Substitutions in a minibinder against a Rhizobium C39 peptidase domain protein

The target was a cysteine peptidase family C39 domain-containing protein from Rhizobium.

Target sequence: MRFTHIAQSSPTGCGAACLAMIASRTLDEAASALFGGAKPQDQRTQWSHMRRGLEKLGIECRGRPKRVSSWDSIEGVALVAVSRVGENWHWVLFDAFDGLIYDPMKRSPTLQKRSRRKLVSFLSLRIAR

Starting binder sequence: SEEEKGLTPVEREDNRREVREYRAFFQDLLRKAEEEGVPEEYIPLIRQGLELMRDDDNYLPVEDFLEENFDELQEAIDLLREYEERRRRAQ

The predicted pose of the binder on its target:
């Protein structure tokens, strides 16, 4: 597997968990990249936070976030926003090379072909095969 | 269900935990909706969700329900959060 799975430590921590997996960092390091010095209790994030966090952690992206409706249109490794009742959306890390979703709500990656989540948007990452 | 065949024990337990978490969230949502008097059309929808969530093994039907009704459920949640904020400011 390309990434070591990291579960979120709080109900709002999916963004930090995704950054931690992408950059091979701890949850605390990823949260620091997203929020700076003080770690807030509410860790919900928008694309602007996630892009800045990725930049701080040295992760190069391919262009800007794009709307998406099918997993099949995403190539390589991507940060993906999916629907979630109560949160508007939820961050997951998708590896199209292996067909695996690293969802911070779970303790291990899952097969993309089993997912029924509604897709919102994605940002491709420059991460090699 | 047939689609849950082939899940690891960890994956299956993660799915069951998610159903329990949604059930707790919806129980609280129903309580608030009845207390705050949100439009009555949301009450049957919340109760429909809770009925599916009675069985921890109902992960896929619960996920289908949440995705099919996302906009209405999110609207109800947003209304309740607004009511709570208005009450807080009036104190």
């Amino acid at each position: 597997m390309r990434f070591t799975h990291i579960a979120q430590s709080s109900p709002t921590g999916c963004g930090a968990a995704c950054l931690a997996m992408i950059a091979s960092r701890t949850l605390d390091e990823a949260a620091s990249a997203l929020f700076g010095g003080a770690k807030p209790q509410d860790q919900r994030t928008q694309w602007s936070h996630m892009r800045r966090g990725l930049e701080k952690l040295g992760i190069e992206c391919r262009g800007r976030p794009k709307r998406v409706s099918s997993w099949d249109s995403i190539e390589g490794v991507a940060l993906v926003a999916v629907s979630r009742v109560g949160e508007n959306w939820h961050w997951v890390l998708f590896d199209a090379f292996d067909g695996l979703i690293y969802d911070p709500m779970k303790r291990s990656p899952t097969l993309q072909k089993r997912s029924r989540r509604k897709l919102v948007s994605f940002l491709s990452l420059r991460i090699a095969r | 269900s047939e689609e849950e065949k082939g899940l690891t024990p960890v994956e299956r337990e993660d799915n069951r935990r998610e159903v329990r978490e949604y059930r707790a969230f919806f129980q609280d949502l129903l309580r608030k909706a009845e207390e705050e008097g949100v439009p009555e059309e949301y009450i049957p929808l919340i109760r429909q969700g809770l009925e599916l969530m009675r069985d921890d093994d109902n992960y896929l039907p619960v996920e289908d329900f949440l995705e099919e009704n996302f906009d209405e459920l999110q609207e109800a949640i947003d209304l309740l959060r607004e009511y709570e904020e208005r009450r807080r400011r009036a104190q």

All structures and outcomes here were computed, and none was measured.

1. The substitution E18->H, in binder helix 1, replaced a glutamate that formed salt bridges with target K106 and R117. Predicted binding worsened relative to the starting design. No reliable pose emerged, but a largely neutral histidine probably paired poorly with these cations.

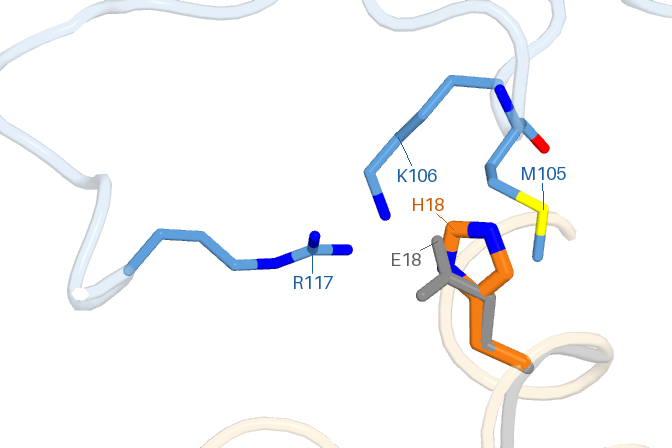
E18->H with target M105, K106 and R117, showing the old side chain in gray, the new in orange and target residues in blue. Each close-up shows one of several predicted models, with close polar atoms joined by dashes; the text counts only contacts that most of the models share.

2. In E3->Y + L7->K + D14->N, binder loop residues E3 and L7 had contacted target R116 and R114, respectively, while D14 in helix 1 had touched K106 and paired with R107. The binder was predicted to hold the target less firmly. Its placement was uncertain; removing acids and adding a lysine plausibly suited this basic surface poorly.

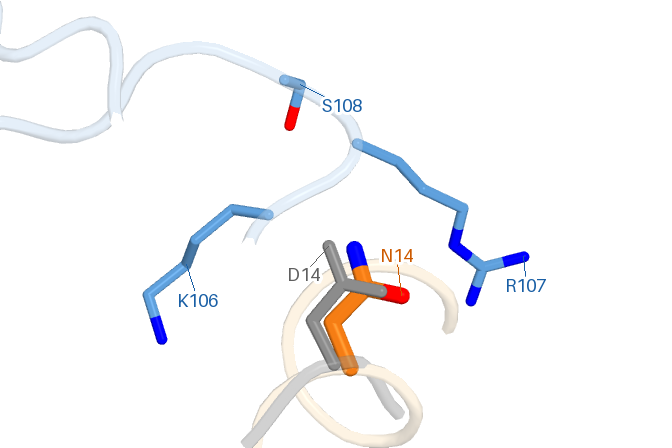
D14->N with target K106, R107 and S108.

3. L60->F changed a helix 3 leucine that rested against target R116. Modelled binding was greatly improved, and this design became the current lead. F60 lay against both R114 and R116, probably because an aromatic face suits flat guanidinium groups. The backbones of binder E3 and K5 also gained hydrogen bonds to target R114, and binder E11 met target T110.

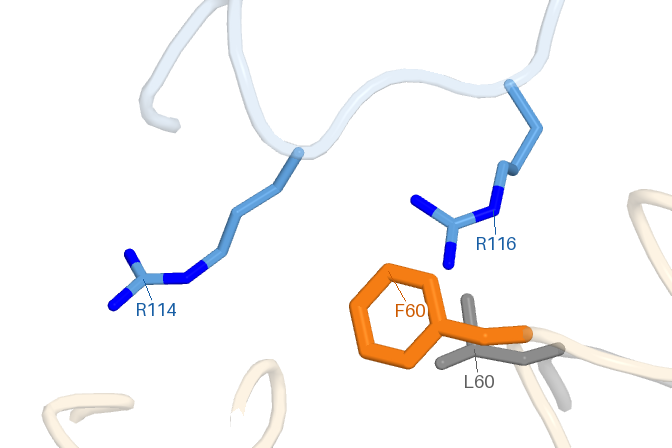
L60->F with target R114 and R116.

4. L66->T replaced a helix 3 leucine packed against target V85. Predicted binding worsened sharply against the current lead. No dependable pose was obtained; in this background, the shorter, more polar threonine may have covered the valine inadequately.

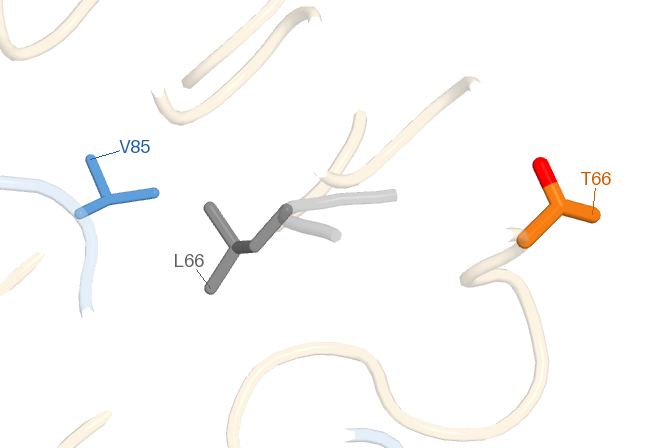
L66->T with target V85.

5. D64->S + E67->D + I77->M altered helix 3. D64 had formed a salt bridge with target R116, E67 had hydrogen-bonded to S83 and K118 while lying along R116 to K118, and I77 had grazed V85 and G86. The binder was expected to hold the target far less firmly. The pose was unresolved, leaving lost charge at 64 and shorter reach at 67 as possible causes.

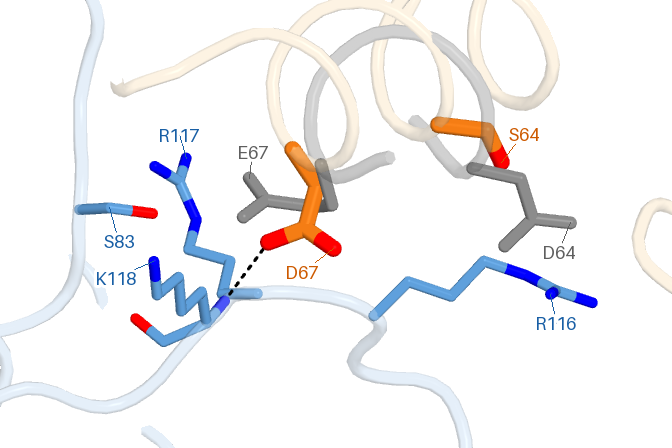
E67->D and D64->S with target S83, R116, R117 and K118.

6. In R17->Q + E18->M + E67->I, binder R17 had hydrogen-bonded to the target M105 backbone, E18 had paired with K106 and R117, and E67 had bonded to S83 and K118. Computed binding was severely impaired. Q17 made no stable contact, M18 touched target M105, and I67 lay against R116 and R117. Binder E63 also lost its salt bridge. Nonpolar packing apparently could not replace the polar network.

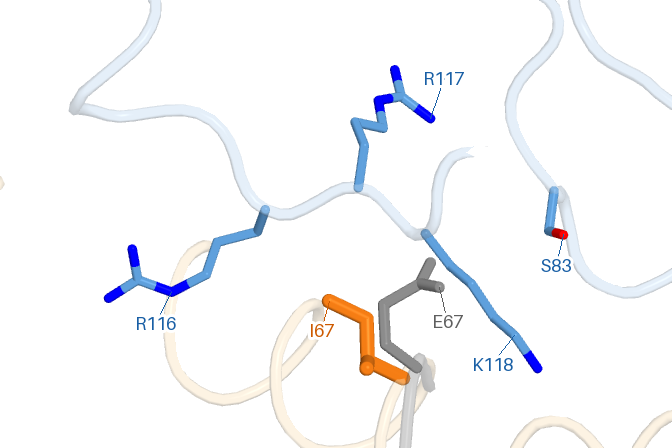
E67->I with target S83, R116, R117 and K118.

7. Among the residues changed by A33->S + E63->M + Y83->R, only E63 in helix 3 had steadily engaged the target, touching R116 and forming a salt bridge with R117. Predicted binding improved, and these substitutions joined F60 in the current lead. M63 packed against both arginines, whereas S33 and R83 stayed off the interface. Flexible methionine may have fitted the arginines' aliphatic stems, although its contribution was not isolated.

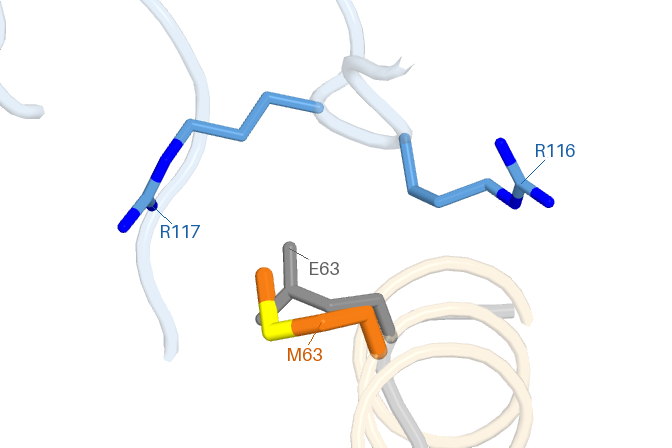
E63->M with target R116 and R117.

8. P44->A changed a helix 2 proline with no persistent target contact. The modelled binder held the target less firmly. A44 made no contact either, but binder E67 lost its hydrogen bond to target S83 and its packing against R117, and E3 its packing against R116. The effect was presumably indirect.

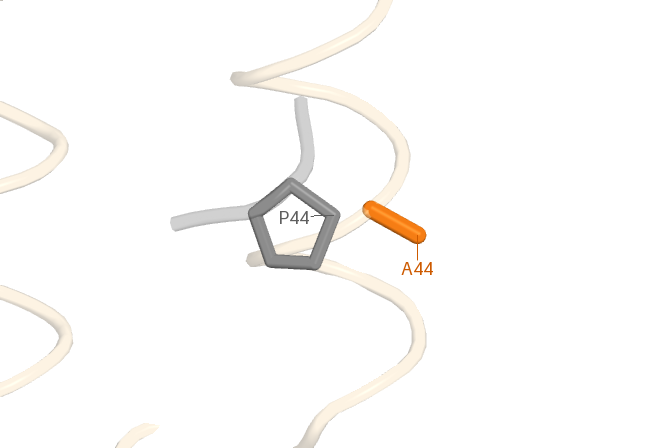
P44->A, with no target residue near enough to draw.

9. P44->A + L66->T + R81->T combined that proline substitution with changes in helix 3, where L66 had covered target V85 and R81 had hydrogen-bonded to the G86 backbone, near the like-charged target R44. Predicted binding was roughly preserved, and the current lead was retained. T66 only brushed V85, and A44 and T81 had no steady partner. New contacts of binder E18 with target R84, and of Y22 with R84 and V85, may have compensated.

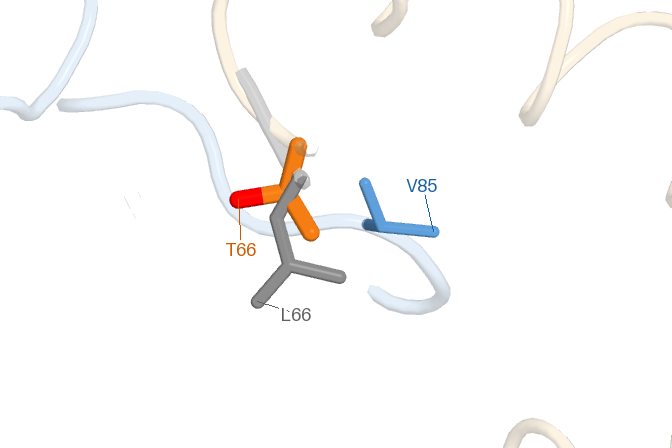
L66->T with target V85.

10. Q27->E altered a helix 1 residue outside the interface. Computed binding held about level, and the substitution was not carried forward. E27 likewise found no partner, suggesting that extra negative charge offered little away from the target's cations.

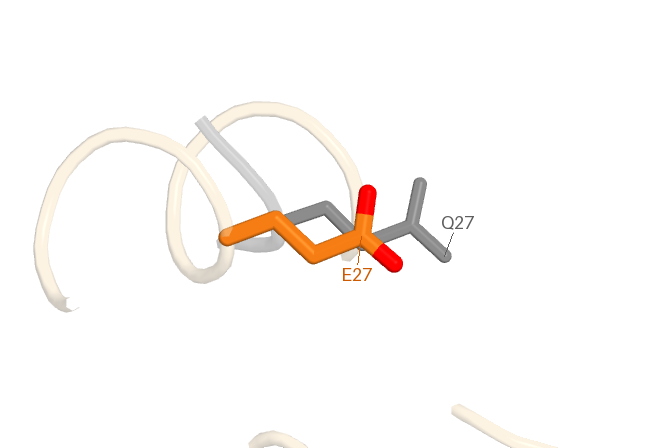
Q27->E, with no target residue near enough to draw.

11. R81->T alone removed the arginine that bonded to the target G86 backbone. The binder was predicted to hold the target much less firmly. T81 made no stable contact, and binder E3, M63 and E67 lost interactions, despite gains at E18 and F70. The hydrogen bond may have helped seat helix 3 in this background, though design 9 had tolerated its loss.

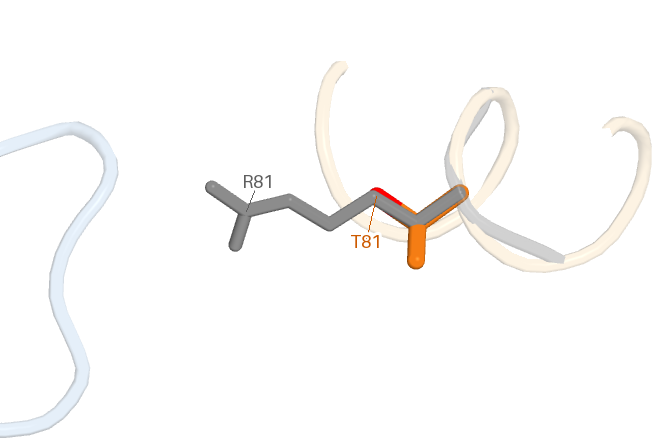
R81->T, with no target residue near enough to draw.

12. E11->Q neutralized a helix 1 residue that lay against target T110. Modelled binding was impaired. Q11 instead hydrogen-bonded to the target P109 backbone, and binder E3 no longer packed against R116. The new bond perhaps failed to repay the loss of packing and charge.

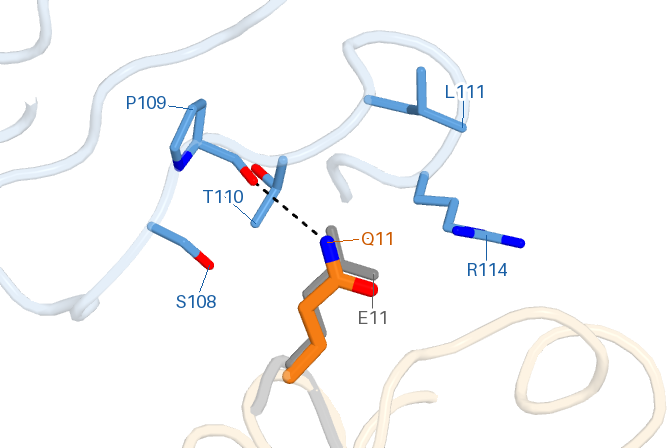
E11->Q with target S108, P109, T110, L111 and R114.

13. E21->I replaced a helix 1 glutamate that lacked a steady target partner. Predicted binding worsened greatly. I21 had no partner either, but binder E11 traded target T110 for a salt bridge with R114, and V10 and E3 lost packing against R107 and R116, respectively. Helix 1 may have shifted; contacts at position 21 did not explain the result.

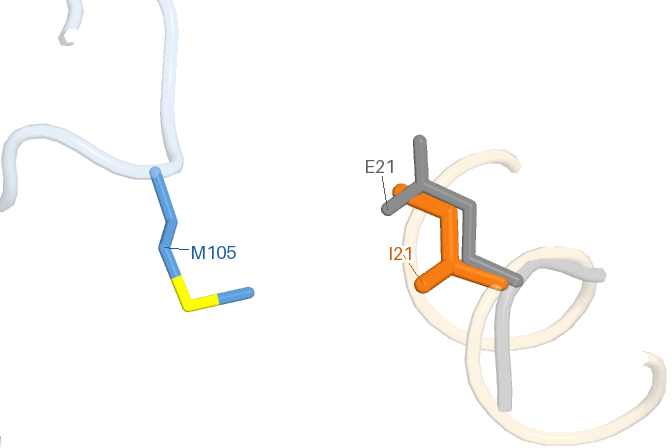
E21->I with target M105.

14. R81->L put a nonpolar residue in place of the arginine bonded to target G86 and close to target R44. The binder was expected to hold the target less firmly. L81 made no lasting contact, and binder E67 lost its interactions with S83 and R117. Any relief of charge repulsion apparently did not offset these losses.

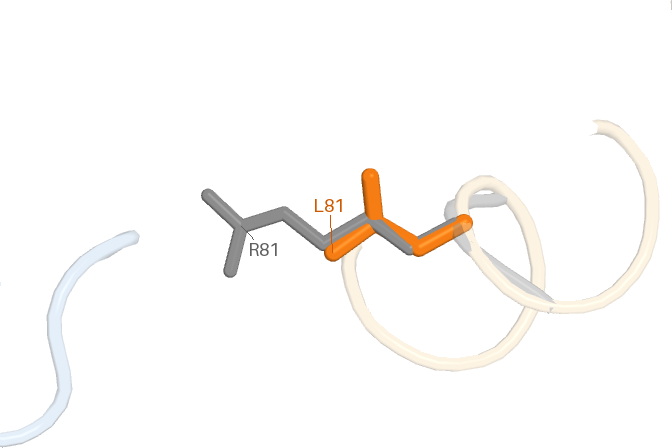
R81->L, with no target residue near enough to draw.

15. L73->M changed another helix 3 leucine packed against target V85. Computed binding was impaired. M73 scarcely reached the valine, and the binder E67 backbone lost a hydrogen bond to target K118. Branched leucine probably fitted this site more closely than linear methionine.

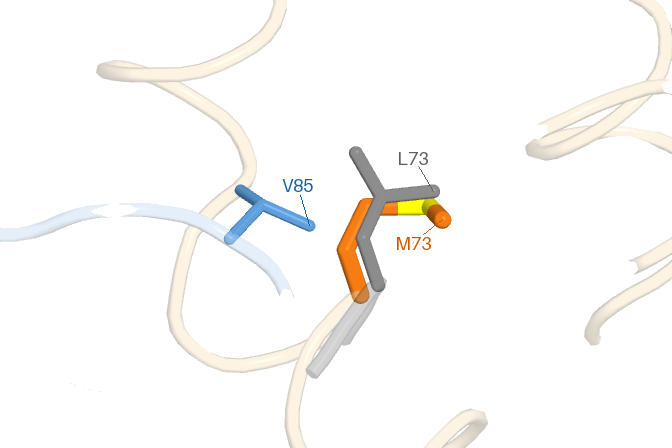
L73->M with target V85.

16. In N15->Q + D64->P + E67->M, binder N15 had hydrogen-bonded to target K106, D64 had paired with R116, and E67 had bonded to S83 and K118. Predicted binding worsened markedly. The binder could not be placed reliably; proline may have distorted helix 3, compounding the removal of both carboxylates.

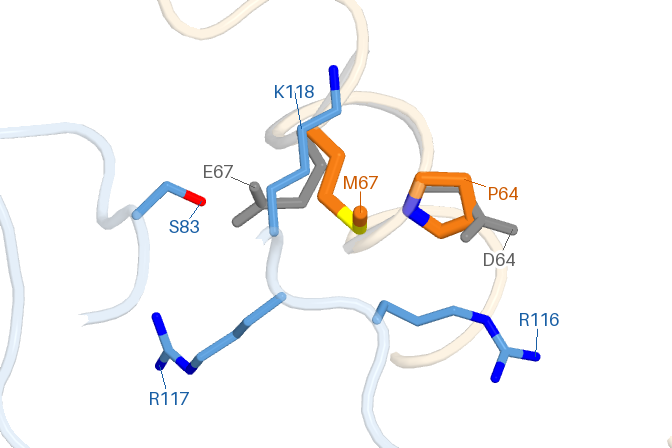
E67->M and D64->P with target S83, R116, R117 and K118.

17. Y59->V + F60->M + F70->Y altered aromatic residues of helix 3. Y59 had hydrogen-bonded to target K106, F60 had spanned R114 and R116, and F70 had lain across S83, R84 and V85. The modelled binder held the target far less firmly. Without a trustworthy pose, the loss of rings at 59 and 60 and the added hydroxyl at 70 all remained plausible causes.

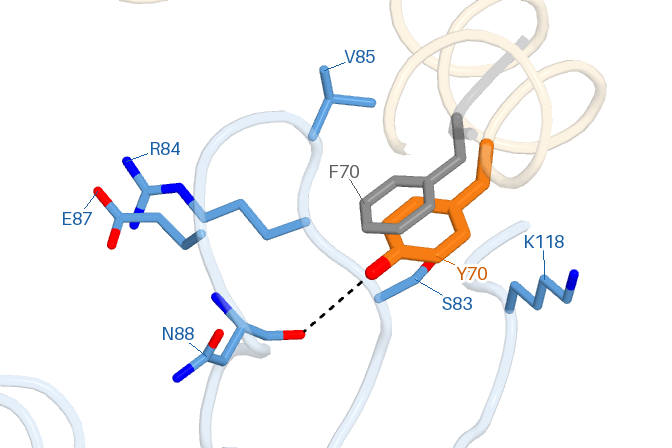
F70->Y with target S83, R84, V85, E87, N88 and K118.

Design 7 was the best overall. It carried A33->S + L60->F + E63->M + Y83->R, had a confidently modelled interface, and was predicted to bind far better than the starting design.

Final binder sequence: SEEEKGLTPVEREDNRREVREYRAFFQDLLRKSEEEGVPEEYIPLIRQGLELMRDDDNYFPVMDFLEENFDELQEAIDLLREREERRRRAQ

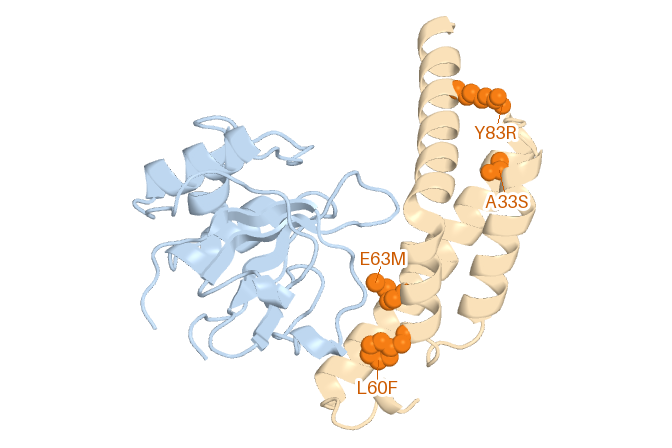
The final complex, with the target in pale blue, the binder in pale orange and side chains that differ from the start as orange spheres.

The predictions favored a binder that met the target's basic loops with both carboxylates and broad nonpolar side chains. In binder helix 3, phenylalanine at 60 against target R114 and R116 gave the clearest gain, while methionine at 63 was supported only in combination. Binder L66, F70 and L73 enclosed target V85, and R81 reached the G86 backbone. Acids at binder positions 3, 14, 18 and 64 paired with target K106, R107 and R116, while E11 met T110 and E67 bonded to S83 and K118; of these acids, only E11 and E18 were tested singly.

The predictions argued against neutralizing those acids, or replacing L66, L73 or R81 individually with the residues tried. They also favored keeping binder E21 and P44, despite their lack of steady target contact. Effects were not additive: substitutions at 44, 66 and 81 that were each unfavorable alone were tolerated together, though without gain.